Target, a bacterial ester cyclase: MSEAELRDFFQRYIDALNAHAFHRMTEFVHDELVMNGDPVTRKDIIAAMEGHTDAVPDFTWRVKDLAVDGDRVAARLFNRGTPAKEWFGVLPTGATIEYAEYAFHKVRDGRFYEMNYLIDTQAVERQLAV

Starting nanobody, numbered sequentially along the chain: QVQLQESGGGLVQAGGSLRLSCTTSGFIDNIFAISWFRQAPGEEREFVGAIWWATSKIDYADSVKGRFTISRDNAKNTFYLQMNSLKTEDTAVYYCAKPLAPGVDTRSGKNFYWGQGTQVTVSS

In silico complex, binder last:
């Protein structure tokens, strides 16, 4: 992919996430890939995303920064949602939670084959404790 | 590839204590929680307890509350299940498992990576 194509690909991926159209992961991830060092399937990812948005129905991902180099995408995301069910082991308080996510993903044959992410867990913990 | 390996099982008399270890390989910074489950012969796998990384929340099944303690040692990539005041009904294969995402219900046993298990036998 060119740099412009990879930027467009990443934006379309985020648009699919924000639509909660997780069945569209067939367009963005391989049927088998590595996520945070773990071998996973596309089905595992879809199930995890569905569970996540079941707990947090208004969850959104917003791209703050995006960098591309070769087959690699680095992104800084700003995530937001209001839990309606237990999330991170904590019952809902009605509070809206906001936190950063950092991603470093690799593309092969037009799909992610390696995905790495970290979230600001301290920000999540502080906001869920209030 | 992240792997989970339980150790520390064995034979112990009722009223005794045993400490299980769950050693992880790979990047522990991406582990959101560790759950302990157990399975007695002929029974379904049963939730024992869980520890959440992000919130430091620890949950226990009612059957073990006050007798079992979950802890972690990040320097050794290891999680512990300290089992005190053991009863014959605690006899089971004990598993550690990690959920795939932060929205996964740690009690359900669905969407987890599983260890191979370690046998605990409590004699009367």
């Amino acid at each position: 992919m060119s740099e412009a194509e990879l930027r467009d690909f990443f934006q379309r991926y985020i648009d699919a996430l924000n639509a909660h159209a997780f069945h569209r992961m067939t367009e963005f991830v391989h049927d088998e890939l590595v996520m945070n060092g773990d071998p996973v399937t596309r089905k595992d990812i879809i199930a995890a995303m569905e569970g996540h948005t079941d707990a947090v129905p208004d969850f959104t991902w917003r791209v703050k920064d995006l960098a591309v180099d070769g087959d690699r995408v680095a992104a800084r995301l700003f995530n937001r949602g209001t839990p309606a069910k237990e999330w991170f082991g904590v019952l809902p308080t009605g509070a809206t939670i906001e936190y950063a996510e950092y991603a470093f993903h690799k593309v092969r044959d037009g799909r992610f084959y390696e995905m790495n992410y970290l979230i600001d867990t301290q920000a999540v913990e502080r906001q869920l404790a209030v | 590839q992240v792997q989970l390996q339980e150790s520390g099982g064995g034979l112990v008399q009722a009223g005794g204590s045993l400490r299980l270890s769950c050693t992880t390989s790979g990047f522990i910074d991406n582990i959101f929680a560790i759950s302990w489950f157990r399975q007695a012969p002929g029974e379904e796998r049963e939730f024992v307890g869980a520890i959440w990384w992000a919130t430091s929340k620890i949950d226990y099944a009612d059957s073990v509350k006050g007798r079992f303690t979950i802890s972690r040692d990040n320097a050794k990539n290891t999680f512990y299940l300290q089992m005190n005041s053991l009863k014959t009904e605690d006899t089971a294969v004990y598993y550690c498992a990690k959920p795939l995402a932060p929205g996964v219900d740690t009690r359900s046993g669905k969407n987890f990576y599983w260890g191979q298990g370690t046998q605990v036998t409590v004699s009367s």

All structures and changes in binding described here were predicted by computation, and none was measured.

The first mutant, W53R/A54L in CDR2, ranked better than the start and became the incumbent. Binder A54 had touched only target F88, whereas leucine also reached T121, V124 and E125 on a target helix. Position 53 had no lasting contact before or after, and binder T55 lost its hydrogen bond to the target F88 backbone. Wider nonpolar contact by L54 was the likelier source of the gain, though the substitutions were not separated.

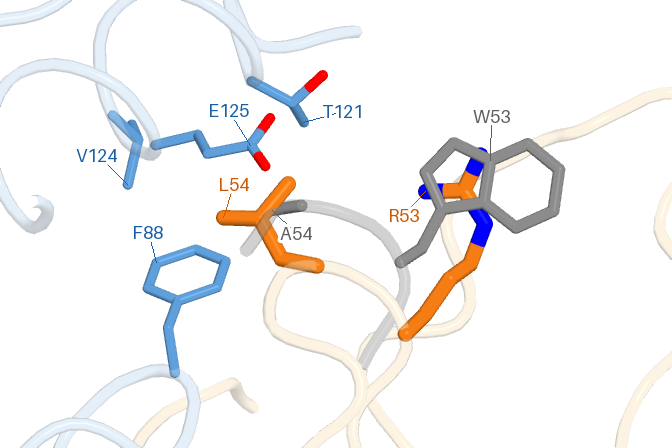
W53R/A54L with target F88, T121, V124 and E125, showing old side chains in gray, new ones in orange and target residues in blue. Here and below, any dashes link polar atoms that lie close in one sampled model; the text goes by what most predictions agree on, which may be fewer bonds.

N30S, in CDR1, ranked worse than the incumbent. The asparagine had rested against target N36 and formed a hydrogen bond to the backbone of target Y117. Serine stayed beside N36 but lost the bond, probably because its shorter side chain could not span the distance.

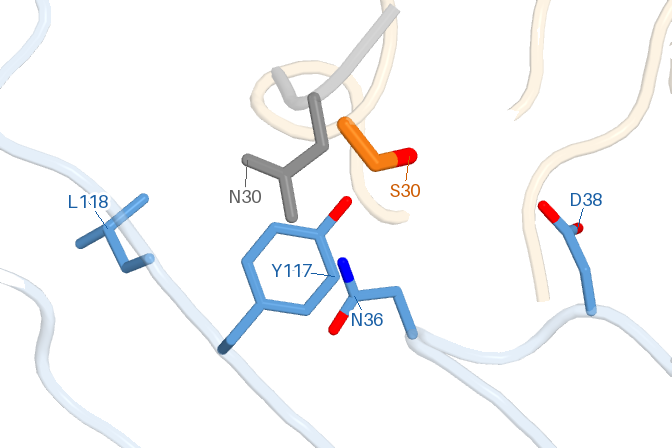
N30S with target N36, D38, Y117 and L118.

L54V/A101D left the ranking about the same and was not kept. The smaller valine held target F88, T121 and E125 but let go of V124. In CDR3, D101 kept the alanine's contact with target A48 and added a hydrogen bond to target H52, while binder P102 lost touch with that histidine. These gains and losses may have cancelled.

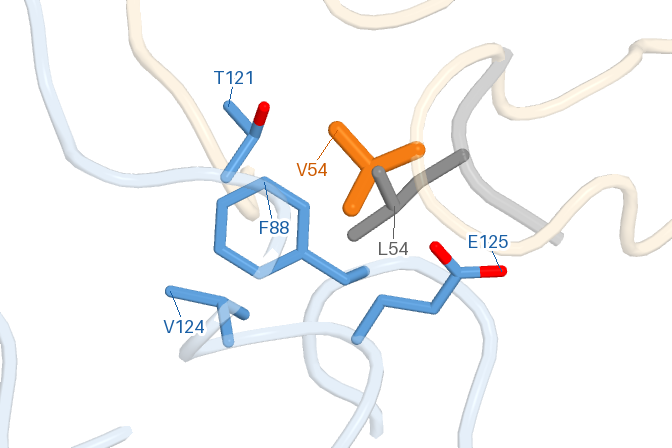
L54V beside target F88, T121, V124 and E125.

With P102A, in CDR3, the design ranked worse. The proline had lain against target H52, W87 and F88, and alanine retained only F88. The backbone hydrogen bond between this position and F88 survived, which suggested that the cost lay in the surface the ring had covered, or in the stiffness it gave the loop.

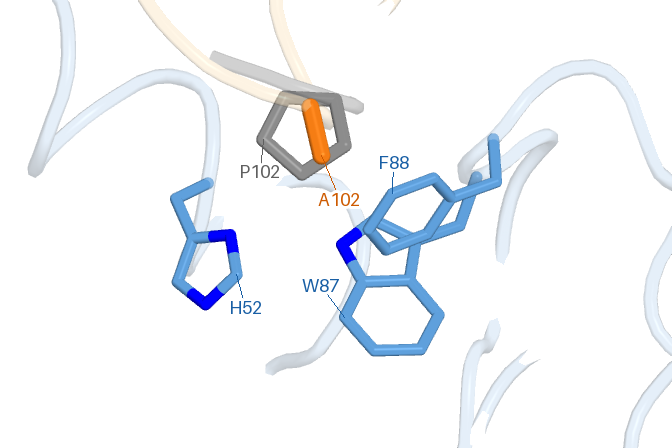
P102A with target H52, W87 and F88.

G103N, at the next CDR3 position, ranked worse. Glycine had only grazed target G51, A55, E86 and W87. Asparagine made firmer contact with W87 and a hydrogen bond to target H52, but binder P102 lost H52 and binder L54 lost target E125. A side chain here may have disturbed the surrounding fit by more than its own contacts repaid.

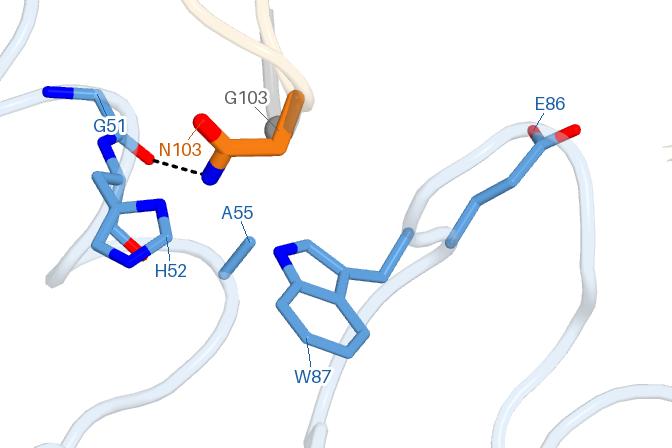
G103N among target G51, H52, A55, E86 and W87.

The double mutant N30S/G103D ranked far worse. It could not be placed reliably on the target, so there were no new contacts to interpret. Serine at binder position 30 and the loss of glycine at 103 had each been unfavorable already, but the aspartate's own share of this larger drop was unknown.

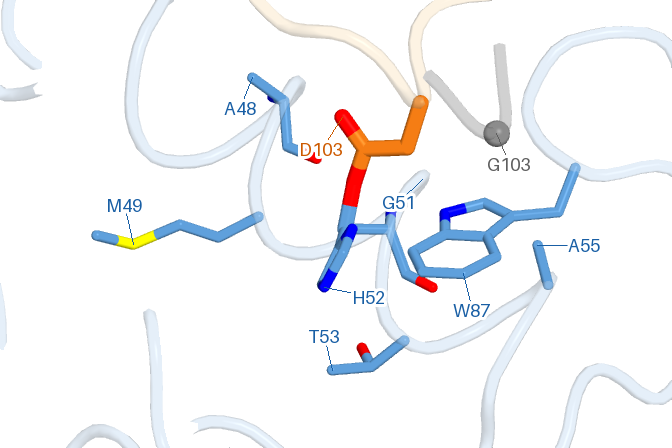
G103D with nearby target residues, including A48, G51, H52, A55 and W87.

L100K/P102E, both in CDR3, ranked roughly level with the incumbent, which stayed in place. Binder L100 had touched target D44 and A48; lysine gave up A48 and formed a salt bridge with D44. Glutamate kept the proline's contacts with target H52 and F88, but lost W87 and the backbone hydrogen bond to F88. The nanobody shifted on the target, and the new charge pair came with no net benefit.

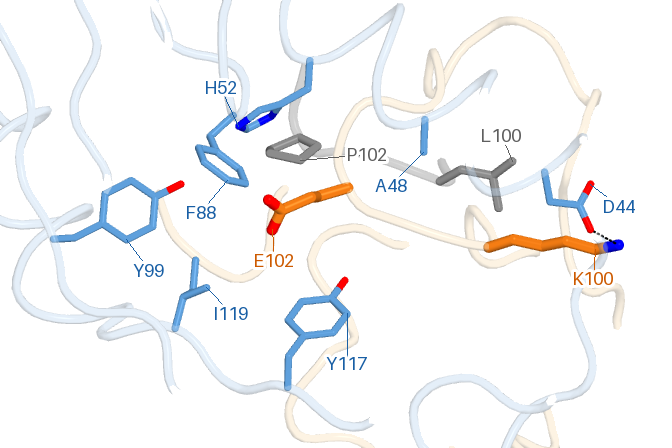
L100K/P102E with target D44, A48, H52, F88, Y117 and I119.

W52Q/L100I ranked better and was carried forward. In CDR2, glutamine met target F88 and G89 just as tryptophan had, while in CDR3 isoleucine kept target D44 and lost A48. The nanobody changed position, bringing its N-terminal Q1 and V2 into backbone hydrogen bonds with target G37 and D38, and breaking the salt bridge from binder K57 to target E86. Contacts at the substituted positions did not explain the gain, which may have come from the overall placement.

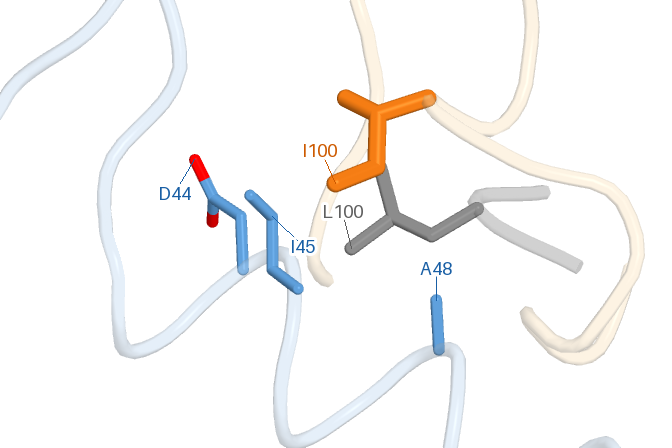
L100I beside target D44, I45 and A48.

Against this incumbent, the CDR2 mutant L54V/T55Y ranked far worse. Binder T55 had by now regained its hydrogen bond to the target F88 backbone and lay against F88 and V90. Tyrosine kept V90 but left F88 for target E125, L128 and A129, bonding to their backbones. Valine at 54 lost target T121 and V124 and picked up E125. Since L54V had been tolerated in an earlier pair, suspicion fell on the tyrosine, whose new bonds apparently did not replace the threonine's hold on F88.

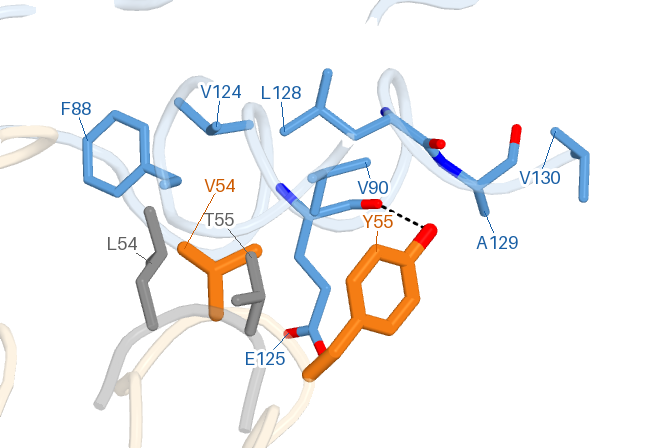
L54V/T55Y with target F88, V90, V124, E125, L128 and A129.

G103A ranked worse. The glycine had lightly brushed target A48, G51 and H52, whereas alanine settled against target W87, and binder V2 lost a contact with target D38. That even a methyl group was unfavorable suggested that CDR3 needed either the clearance or the backbone angles that glycine allows.

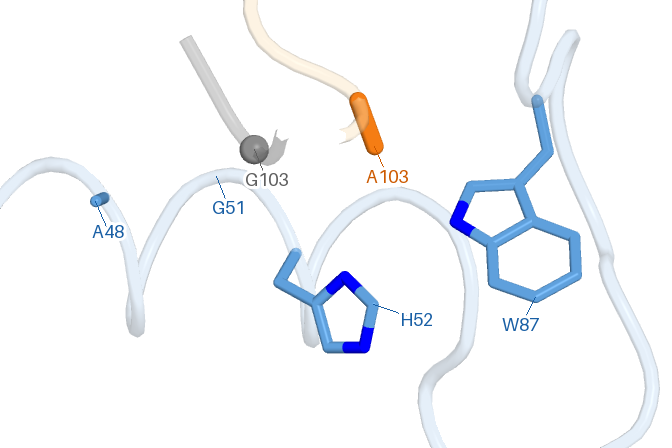
G103A with target A48, G51, H52 and W87.

Combining substitutions in CDR1 and CDR3, N30H/I100W ranked worse. Histidine remained against target N36 but lacked the hydrogen bonds that the asparagine now made to target N36 and D38. The bulky tryptophan contacted target V40 in place of D44. Either the missing bonds or the altered fit at binder position 100 could have been responsible.

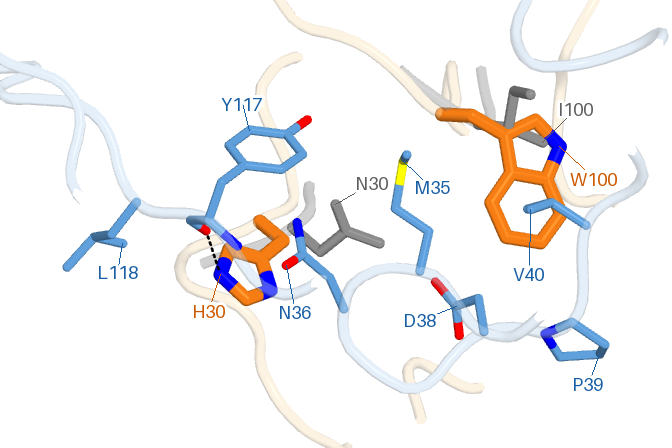
N30H/I100W with target M35, N36, D38, P39 and V40.

A worse ranking followed D29V, in CDR1. The aspartate had only skimmed target L118, and valine made no persistent contact, so direct interactions explained little. Nearby, binder F27 came away from target N36, a hint that D29 may have helped to shape the loop.

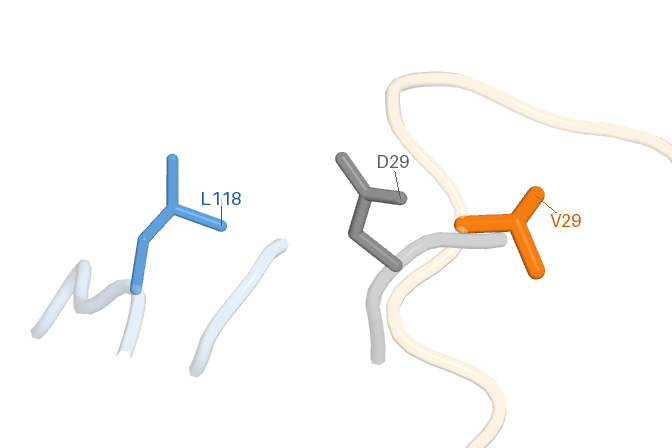
D29V near target L118.

L54R ranked far worse. The leucine had sat among target F88, T121 and V124, and the mutant yielded no dependable bound arrangement. A long, charged side chain was presumably a poor match for this largely nonpolar patch, where it would have to shed water to fit.

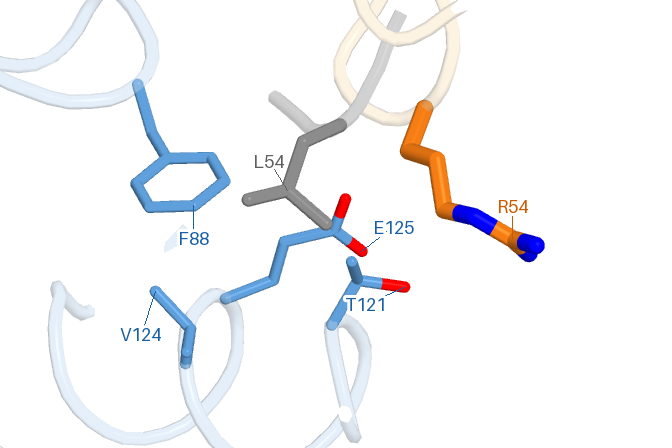
L54R with target F88, T121, V124 and E125.

For F27Y/T55V, the ranking was far worse. In CDR1, F27 had contacted target N36 and L118, but tyrosine scarcely reached N36. Valine, similar to threonine in shape but without its hydroxyl, kept target V90 and lost both the contact and the hydrogen bond with target F88. Both mutants that replaced binder T55 thus lost that bond and fell sharply, although each carried a second substitution that could have contributed.

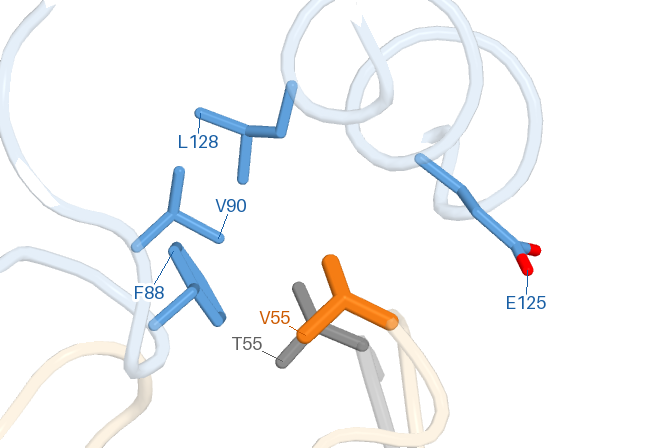
T55V with target F88, V90, E125 and L128.

K57R, in CDR2, ranked far worse. Lysine had lain along target G89 and V90; arginine kept only G89, and binder V2 lost a contact with target D38. These modest changes did not account for the size of the drop. With the charge unchanged, the broader tip of arginine may have fitted poorly against this target loop.

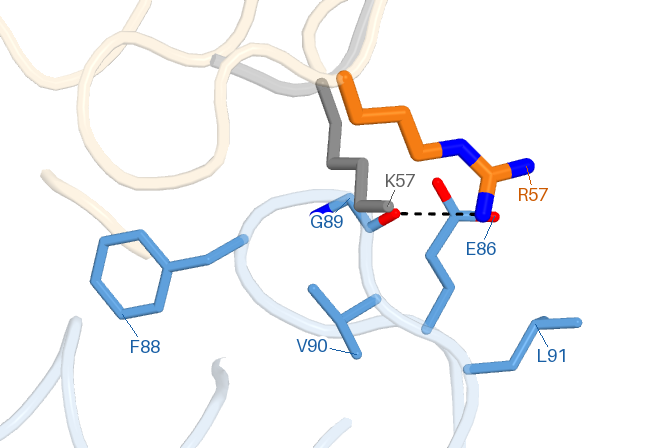
K57R beside target E86, F88, G89, V90 and L91.

N111G, in CDR3, ranked better and became the incumbent. The asparagine had formed a hydrogen bond to target D44, while glycine made only glancing contact with target D44, A47 and A48. Elsewhere, binder K57 recovered its salt bridge to target E86 and bonded to the G89 backbone, binder F32 reached target Y117, and the N-terminal bonds to target G37 and D38 disappeared. Removing the side chain may have let the nanobody settle more closely against the target's E86–V90 loop.

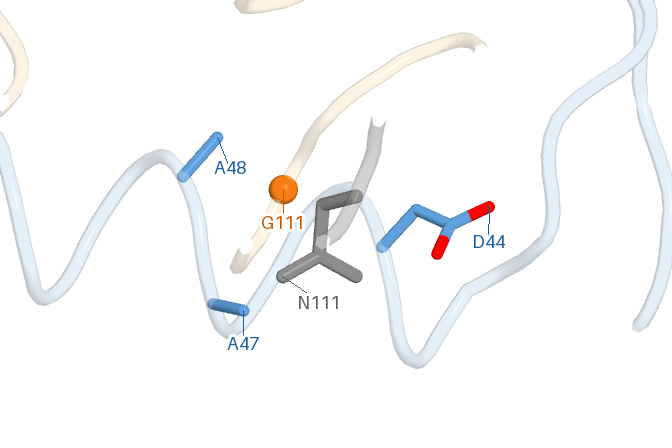
N111G with target D44, A47 and A48.

Q52L ranked worse than the new incumbent. Glutamine had touched target F88 and G89, and leucine kept only F88. The losses spread to its neighbors: binder F32 left target F88, binder L54 left target V124, and binder T55 lost its hydrogen bond to F88. The branched, nonpolar side chain seemed to unsettle the fit around that phenylalanine.

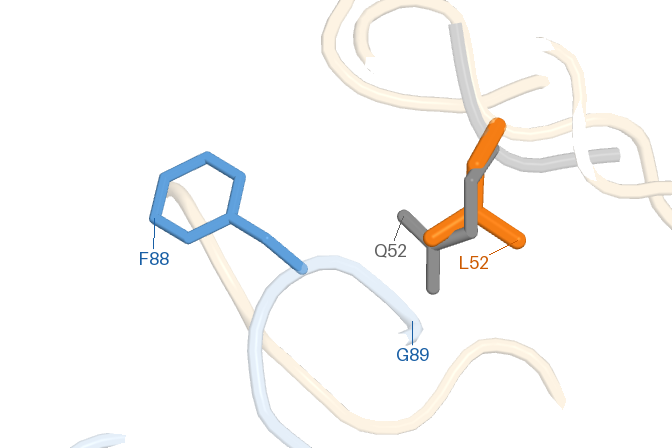
Q52L with target F88 and G89.

Q52W, a return to the starting residue, ranked worse. Tryptophan touched target F88 and G89 as glutamine had, but binder K57 lost its bond to the G89 backbone, and binder D59 came close to the similarly negative target E86. This single substitution showed that glutamine was preferred in its own right here, perhaps because a slim, polar side chain left its neighbors better placed.

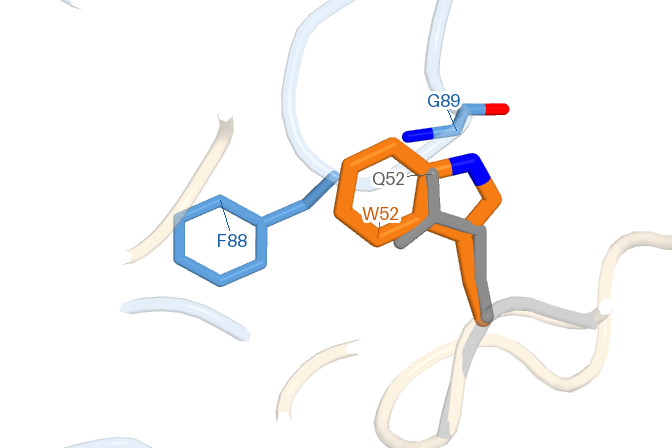
Q52W with target F88 and G89.

The best design overall carried W52Q/W53R/A54L/L100I/N111G. It ranked far better than the start, and its interface was predicted with confidence.

Its sequence: QVQLQESGGGLVQAGGSLRLSCTTSGFIDNIFAISWFRQAPGEEREFVGAIQRLTSKIDYADSVKGRFTISRDNAKNTFYLQMNSLKTEDTAVYYCAKPIAPGVDTRSGKGFYWGQGTQVTVSS

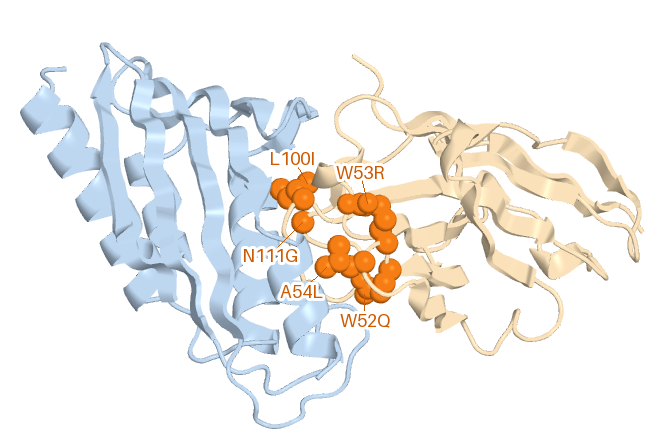
The whole final complex, with the target in pale blue, the binder in pale orange and the side chains that differ from the start as orange spheres.

The predictions favored a binder built around target F88 and its loop. In CDR2 that meant glutamine at 52, a nonpolar leucine at 54 spanning target F88, T121 and V124, threonine at 55 bonded to the F88 backbone, and lysine at 57 engaging target E86 and G89. Binder F32 and P102 added nonpolar rings against target F88, Y117 and I119. R53 was carried along without evidence of a contribution of its own.

Elsewhere in the modelled interface, the aliphatic binder I100 lay among target M35, V40, D44, I45 and A48. Binder K98 paired with target D38, binder Y113 covered D38 and P39, and asparagine was preferred at binder position 30, next to target N36. Glycine was favored at both 103 and 111, as was aspartate over valine at 29, despite how little these residues touched the target.

The predictions argued against arginine at binder positions 54 or 57, leucine or tryptophan at 52, serine at 30, alanine at 102 and every side chain tried at 103. They also argued, less directly, against replacing T55. New hydrogen bonds or salt bridges at a substituted position did not by themselves improve predicted binding, so the choices favored were those that also preserved the fit of the neighboring residues around target F88.